The target is a nuclear transport factor 2 family protein from Rhodobacterales.

Target sequence: MTAETIARPLTAADKIEIQELISEYSYHEDTGNAAAWGALFTEDGQFCGRNKPPVIGRGNLVAFAERRWRDKPQVHNRAHWVSNILIRATPEGAAAQSYQMSIDRDGADFKIADLTGKEDELRQENGRWRFHLRRVVELNR

Starting binder: GKAEQLKSLDDQKSPVEKDLDKLDEIEKATNARAKKGGGPSGKQKAILSAVAEKRKAASALHIKLQKKRAKVAAQ

A model of the two together, with the target as the first chain:
């Protein structure tokens, strides 16, 4: 048995840090802070949107977030709400799953635009938890 | 050099990204019309199938370029 096959237990501090990482993702996405958003991923990290090819690598992730903020005006009226966060240890670090609700402002109204899940693979890089892979998934209903 | 290689890869990625965006818009519009019609017509199914095939090819190229860019950036 090698170290790669044994999951190291997660501390309470690890779980708090991972929960904050997940919240930071939404804050940076919703405020258009592409550099901070991309920094939440490992250098070789990936984001897989629903039914879309992955975005691979921190440089590409920053560019993707910049393009989305610049080119899609609807994102300026959107907030993401995350809940139902489950975190577990894996041999490579940690994994998480969560629910995410997208809320759009439409004049004086707020509307739920989407309800999805996230499936995350997490790694420590330079002493901090980061997304190695974040995948948008359909909630099965 | 490194900077020239990154710019060359970004220049190659840009048109692929534009193609993927256009395919997404076509799929979205087609699905919306199909939903209003109670499901996709034969013509709409053909459009969706062509979009899927083109997305697969463009996605494979985009992934290849992104991986090359990540390797160059890490040098």
């Amino acid at each position: 048995m090698t170290a790669e096959t044994i999951a190291r237990p997660l501390t309470a501090a690890d779980k708090i840090e991972i929960q904050e990482l997940i919240s930071e993702y939404s804050y940076h996405e919703d405020t258009g802070n592409a550099a901070a958003w991309g920094a939440l991923f490992t250098e070789d990290g990936q984001f897989c949107g629903r039914n879309k090819p992955p975005v691979i690598g921190r440089g590409n992730l920053v560019a993707f977030a910049e393009r989305r903020w610049r080119d899609k005006p609807q994102v300026h009226n959107r907030a993401h709400w995350v809940s139902n966060i489950l975190i577990r240890a894996t041999p490579e670090g940690a994994a998480a799953q969560s629910y995410q609700m997208s809320i759009d402002r439409d004049g004086a109204d707020f509307k739920i635009a989407d309800l999805t899940g996230k499936e995350d693979e997490l790694r420590q890089e330079n002493g901090r938890w980061r997304f190695h892979l974040r995948r948008v998934v359909e909630l099965n209903r | 050099g490194k900077a020239e290689q990154l710019k060359s890869l970004d220049d190659q990625k840009s048109p692929v990204e534009k193609d993927l965006d256009k395919l997404d818009e076509i799929e979205k519009a087609t699905n919306a019309r199909a939903k209003k019609g109670g499901g996709p017509s034969g013509k709409q199914k053909a459009i969706l199938s062509a979009v899927a095939e083109k997305r697969k090819a463009a996605s494979a190229l985009h992934i290849k370029l992104q991986k090359k860019r990540a390797k160059v950036a890490a040098q």

All structures and binding outcomes here are computed, not measured.

Problem: What happens when the binder takes Asp24 to Tyr in its first helix and Arg55 to Gln in its second?

Solution: The calculation strongly disfavors this mutant and cannot place it confidently. Asp24 had a salt bridge to target Lys52, which neutral tyrosine cannot form, while Arg55 only grazed target Asn51. Either change could be responsible.

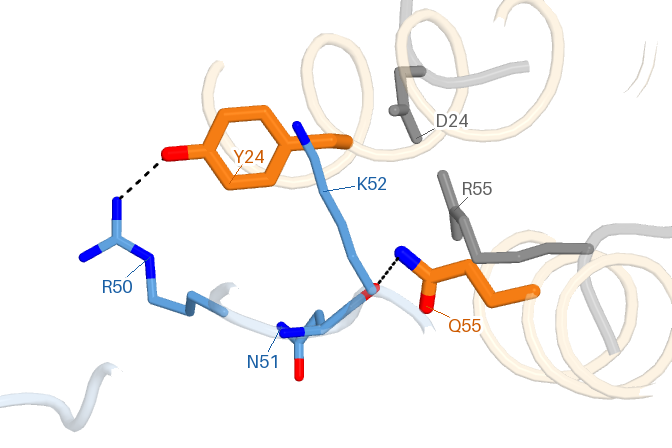
Asp24 to Tyr and Arg55 to Gln near target Arg50, Asn51 and Lys52, with old side chains gray, new ones orange and target residues blue. The close-ups each come from a single predicted structure, whose polar contacts are dashed; the description keeps to bonds found in a majority of the models.

Problem: How does the binder fare with Asp21 to Glu and Gln66 to Leu?

Solution: It is expected to be a much weaker binder, with no reliable pose. Asp21 had no lasting contact, but Gln66, in the second helix, hydrogen-bonded to the target backbone at Pro54 and Ile56 and lay against target Val55 and Asn60.

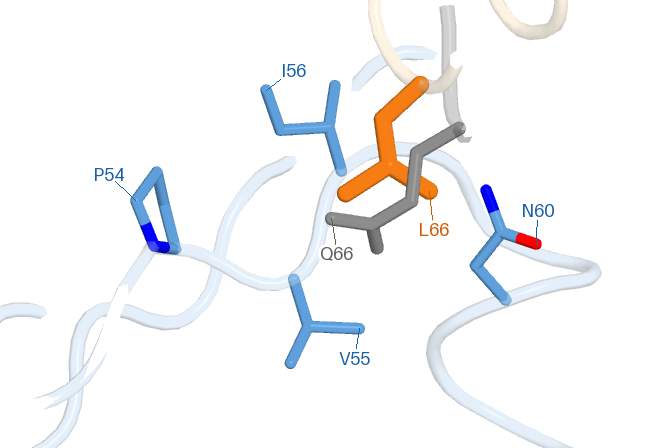
Gln66 to Leu beside target Pro54, Val55, Ile56 and Asn60.

Problem: What does Gln66 to Leu do alone?

Solution: It is predicted to be highly deleterious, again leaving the pose uncertain. Leucine is similar in size but has no amide, so the target's exposed backbone probably needs a hydrogen-bonding partner here.

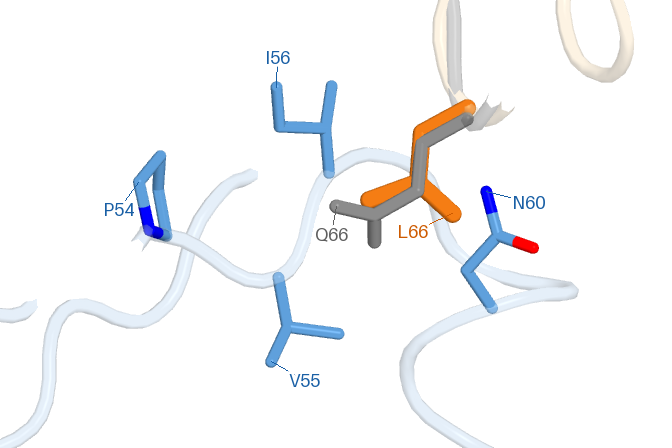
Gln66 to Leu laid onto the earlier pose, with target Pro54, Val55, Ile56 and Asn60.

Problem: What follows from Glu53 to Ser and His62 to Asn, both in the binder's second helix?

Solution: This mutant is strongly favored by the calculation and becomes the working design. Position 53 stays out of contact, while Asn62 rests on target Pro53, which histidine did not engage. The pose shifts: binder Asp10 gains a salt bridge to target Arg67 and binder Ser14 a hydrogen bond to target Arg70, although Asp24 loses its bridge. Neither change can be credited separately.

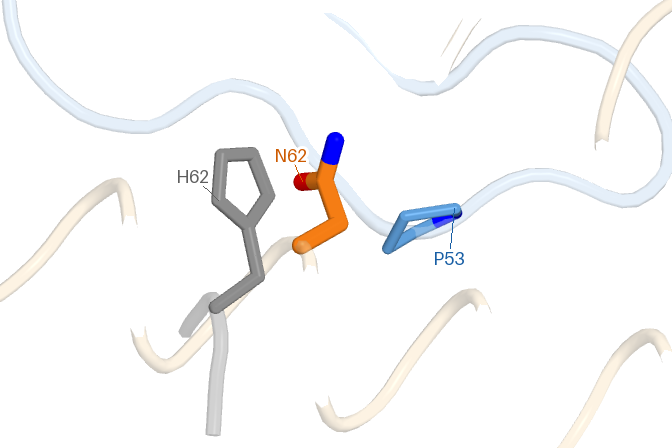
His62 to Asn beside target Pro53.

Problem: How do Ser14 to Asn and Leu20 to Tyr affect the binder's first helix?

Solution: A far weaker binder is expected. Ser14 hydrogen-bonded to target Arg70 and Asp71, which asparagine only brushes. Tyr20 keeps leucine's contact with target Pro53 and adds target Lys52, but binder Asp21 loses its salt bridge to that lysine. The larger side chains may fit poorly.

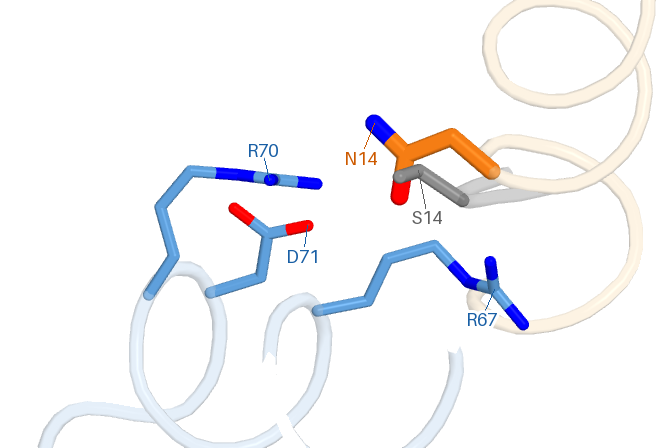
Ser14 to Asn near target Arg67, Arg70 and Asp71.

Problem: What is the effect of Glu17 to Ser with Asn62 to Ile?

Solution: The calculation disfavors the pair. Binder Glu17 lay against target Phe64 and formed a salt bridge with target Arg67; short, neutral serine merely touches the arginine. Ile62 still meets target Pro53. The pose shifts and binder Asp10 also loses its bridge to Arg67, so poorer charge pairing may contribute.

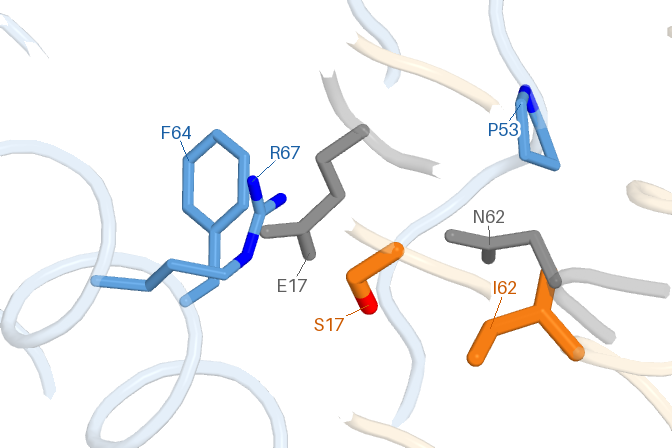
Glu17 to Ser and Asn62 to Ile, with target Pro53, Phe64 and Arg67.

Problem: What comes of Glu25 to Asp in the first helix and Lys71 to Ala in the second?

Solution: The mutant is expected to be a stronger binder, and both changes enter the working design. Neither position contacts the target steadily, before or after, so any effect seems indirect. Elsewhere, target Arg70 trades its hydrogen bond with binder Ser14 for a salt bridge with binder Asp11.

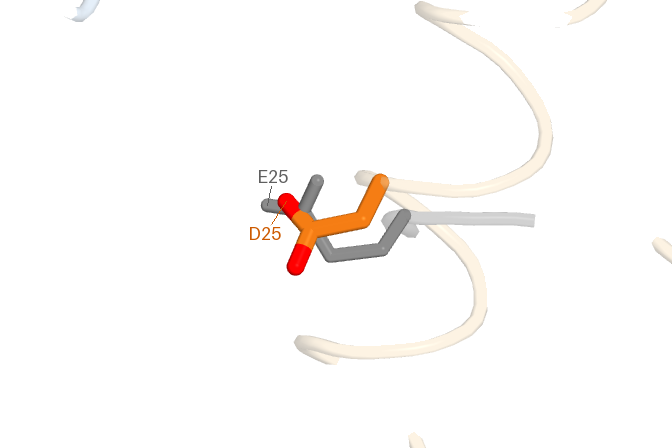
Glu25 to Asp, with no target residue close enough to draw.

Problem: How does the first helix respond to Glu17 to Lys and Lys28 to Phe?

Solution: Together they are predicted to be severely deleterious, and no dependable pose emerges. Reversing the charge at binder position 17 could turn attraction to target Arg67 into repulsion. Phenylalanine can replace neither Lys28's salt bridge to target Asp114 nor its hydrogen bond to the backbone of target Ala113.

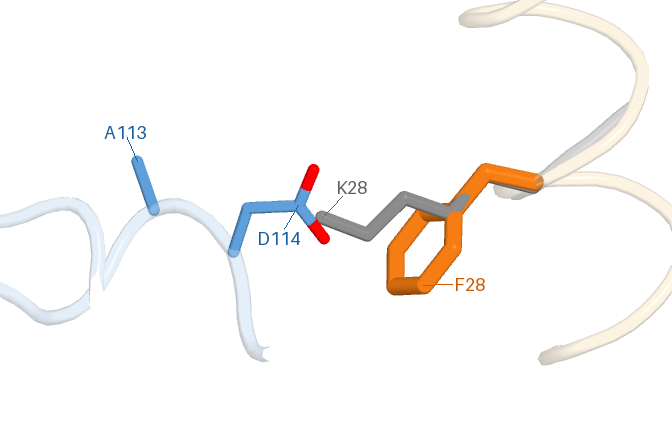
Lys28 to Phe laid onto the earlier pose, with target Ala113 and Asp114.

Problem: What about Asp11 to Glu with Asp24 to His, also in the first helix?

Solution: This mutant is heavily disfavored by the calculation. Glu11 keeps the negative charge yet loses the salt bridge to target Arg70, suggesting that geometry matters too. His24 lies against target Lys52, which aspartate only skimmed, and binder Leu20 loses contact with that lysine.

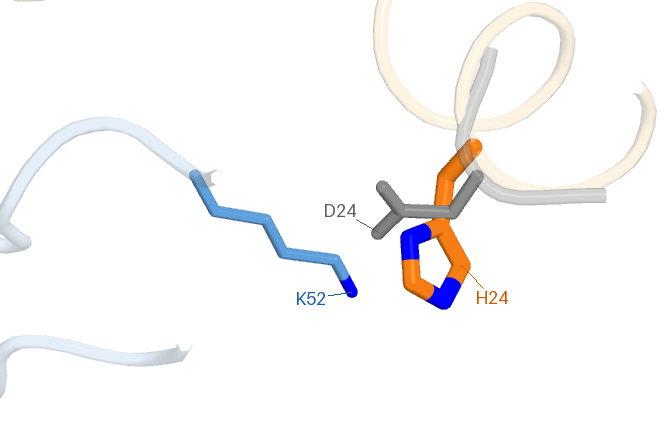
Asp24 to His beside target Lys52, with the old binder laid onto the new pose.

Problem: What does Asp11 to Tyr do by itself?

Solution: Expect a much weaker binder. Tyrosine makes no lasting contact, so the bridge to target Arg70 disappears. Binder Ser14 also loses its hydrogen bond to target Asp71, and binder Glu17 its contact with target Phe64. A larger residue may unsettle this stretch of helix.

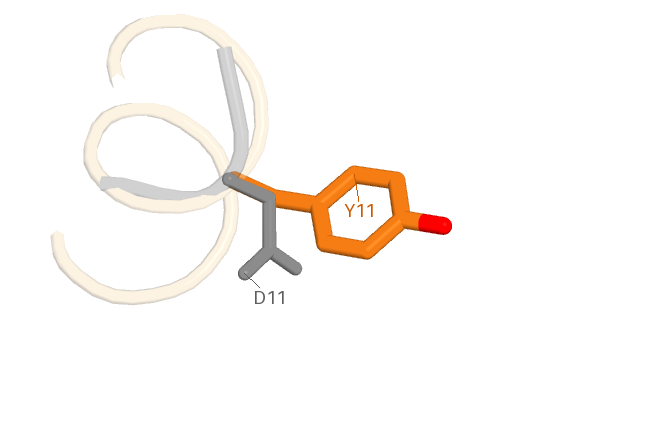
Asp11 to Tyr, with the old binder laid onto the new pose and no target residue close enough to draw.

Problem: How does Leu20 to Tyr fare as a single change?

Solution: The calculation strongly disfavors it. Both side chains touch target Lys52, but with tyrosine, binder Asp21 again loses its bridge to that lysine, and binder Glu27 its hydrogen bond to target Asn51. The ring may crowd this target loop, which could also explain the earlier mutant containing it.

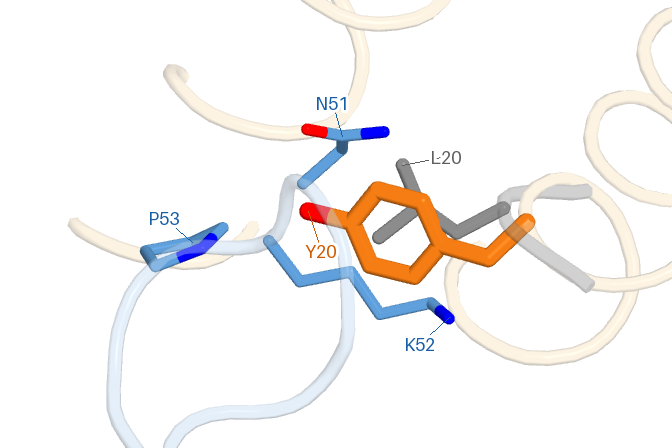
Leu20 to Tyr beside target Asn51, Lys52 and Pro53.

Problem: What is the outcome of Lys35 to Arg in the first helix?

Solution: It is predicted to be about neutral and is not kept. Lysine hydrogen-bonded to the backbone of target Arg141, whereas arginine finds no steady partner. That bond seems to contribute little.

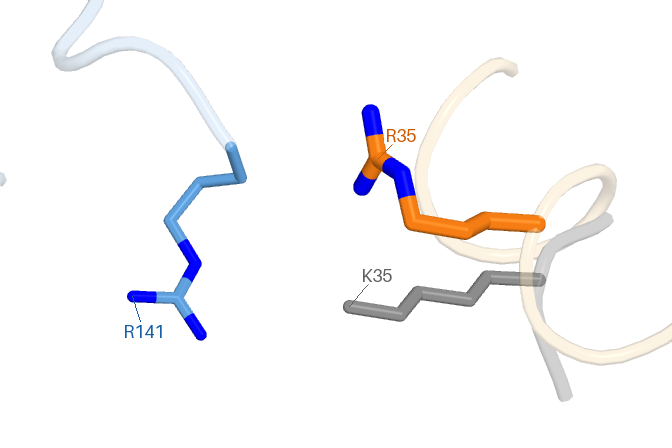
Lys35 to Arg near target Arg141.

Problem: What happens with Ile63 to Val and Gln66 to Ser in the second helix?

Solution: The mutant is expected to be a weaker binder. Val63 preserves the contact with target Pro53, but Ser66 loses glutamine's hydrogen bonds to target Pro54, Ile56 and Asn60. Serine is polar but probably too short, though valine may share the cost.

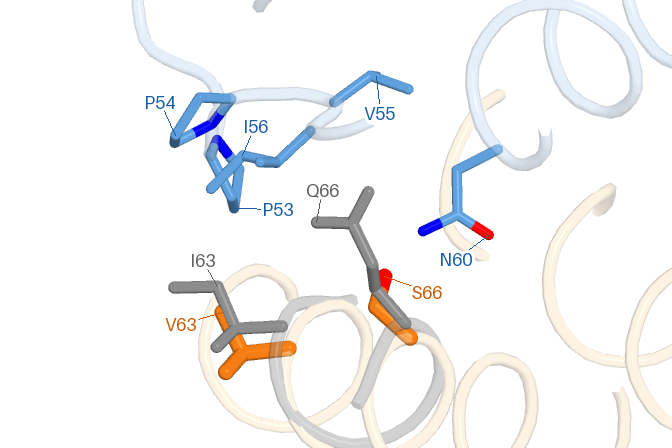
Ile63 to Val and Gln66 to Ser along target Pro53 to Ile56 and Asn60.

Problem: How does Arg55 to Glu affect the binder?

Solution: The prediction is sharply deleterious. Arginine lay against target Asn51, which glutamate hardly reaches, and distant contacts go too, including binder Asp11's bridge to target Arg70. Arginine's length may help seat the second helix.

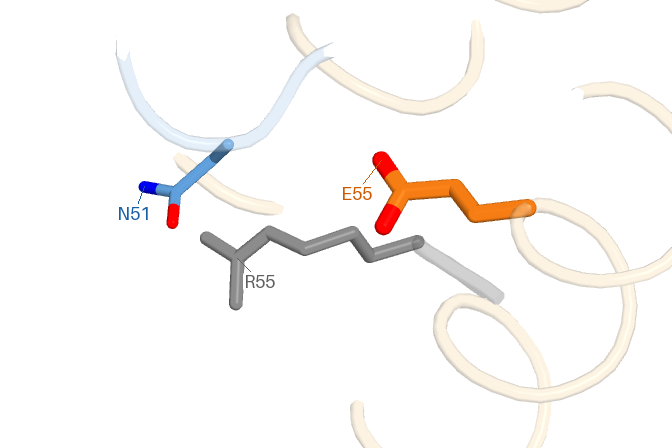
Arg55 to Glu beside target Asn51.

Problem: What does Lys13 to Leu do in the first helix?

Solution: It is predicted to be beneficial and joins the working design. Lysine held a positive charge close to target Arg67; leucine keeps the contact, presumably without the repulsion. Binder Leu20 gains contact with target Pro53, and binder Arg55 a hydrogen bond to the backbone of target Asn51. Asp11 loses its salt bridge, so that bridge appears dispensable.

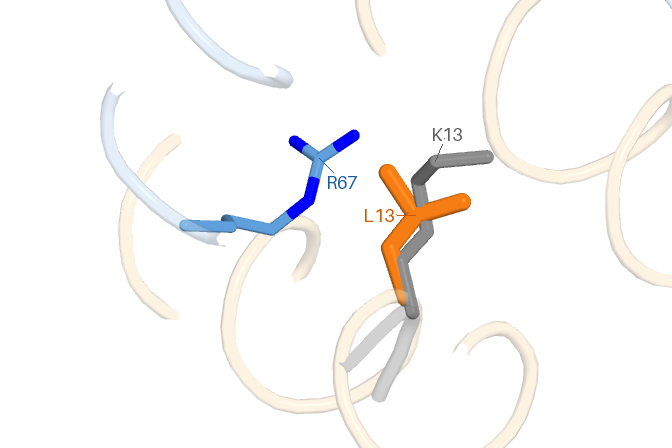
Lys13 to Leu beside target Arg67.

Problem: What results from Asp10 to Ile with Lys18 to His?

Solution: A far weaker binder is expected. Isoleucine loses Asp10's salt bridge to target Arg67, and histidine loses Lys18's glancing contact with target Asp71. The pose shifts, and binder Leu13 leaves Arg67 too. The lost bridge is a plausible cause, but it is not tested alone.

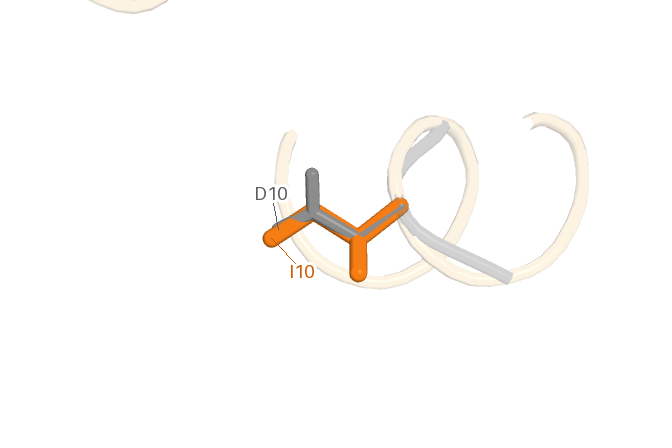
Asp10 to Ile, with the old binder laid onto the new pose and no target residue close enough to draw.

Problem: How does Glu27 to Tyr fare in the first helix?

Solution: The calculation shows no clear preference, and the working design stands. Tyrosine leans on target Asn51 where glutamate hydrogen-bonded to it, apparently an even trade.

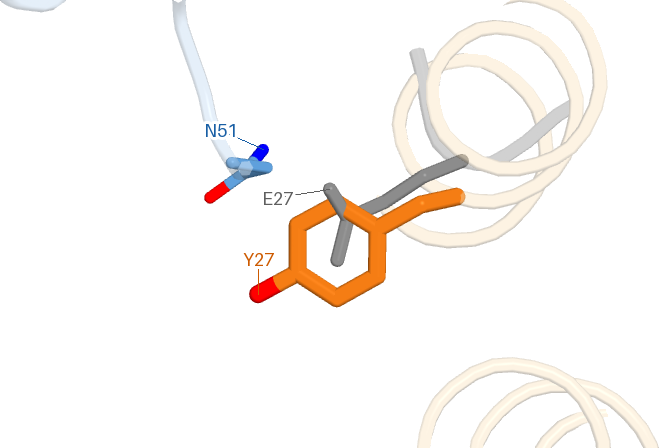
Glu27 to Tyr beside target Asn51.

The best design carries Lys13 to Leu, Glu25 to Asp, Glu53 to Ser, His62 to Asn and Lys71 to Ala. It has a confidently modelled interface and is expected to be a much stronger binder than the starting design.

Final binder: GKAEQLKSLDDQLSPVEKDLDKLDDIEKATNARAKKGGGPSGKQKAILSAVASKRKAASALNIKLQKKRAAVAAQ

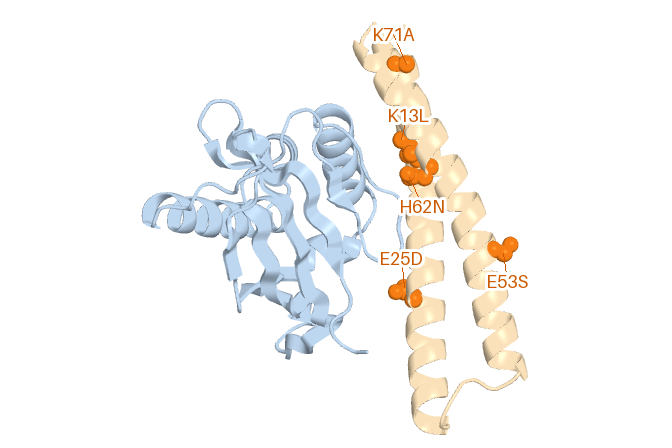
The final complex, with the target pale blue, the binder pale orange and changed side chains as orange spheres.

The predictions favor a binder that surrounds target Arg67 with acidic Asp10 and Glu17 and nonpolar Leu13, with a small Ser14 hydrogen-bonding to target Asp71. Along the target loop from Arg50 to Ile56, they favor Gln66's long amide for the backbone, Arg55 against target Asn51, and moderately sized Leu20, Asn62 and Ile63 around target Pro53. Binder Asp21, Asp24 and Lys28 pair with target Lys52, Arg50 and Asp114 respectively, though none is tested alone.

The calculations argue against positive charge beside target Arg67, larger residues at binder positions 11 and 20, an acid at 55, and losing the amide at 66. Binder positions 27 and 35 appear more tolerant.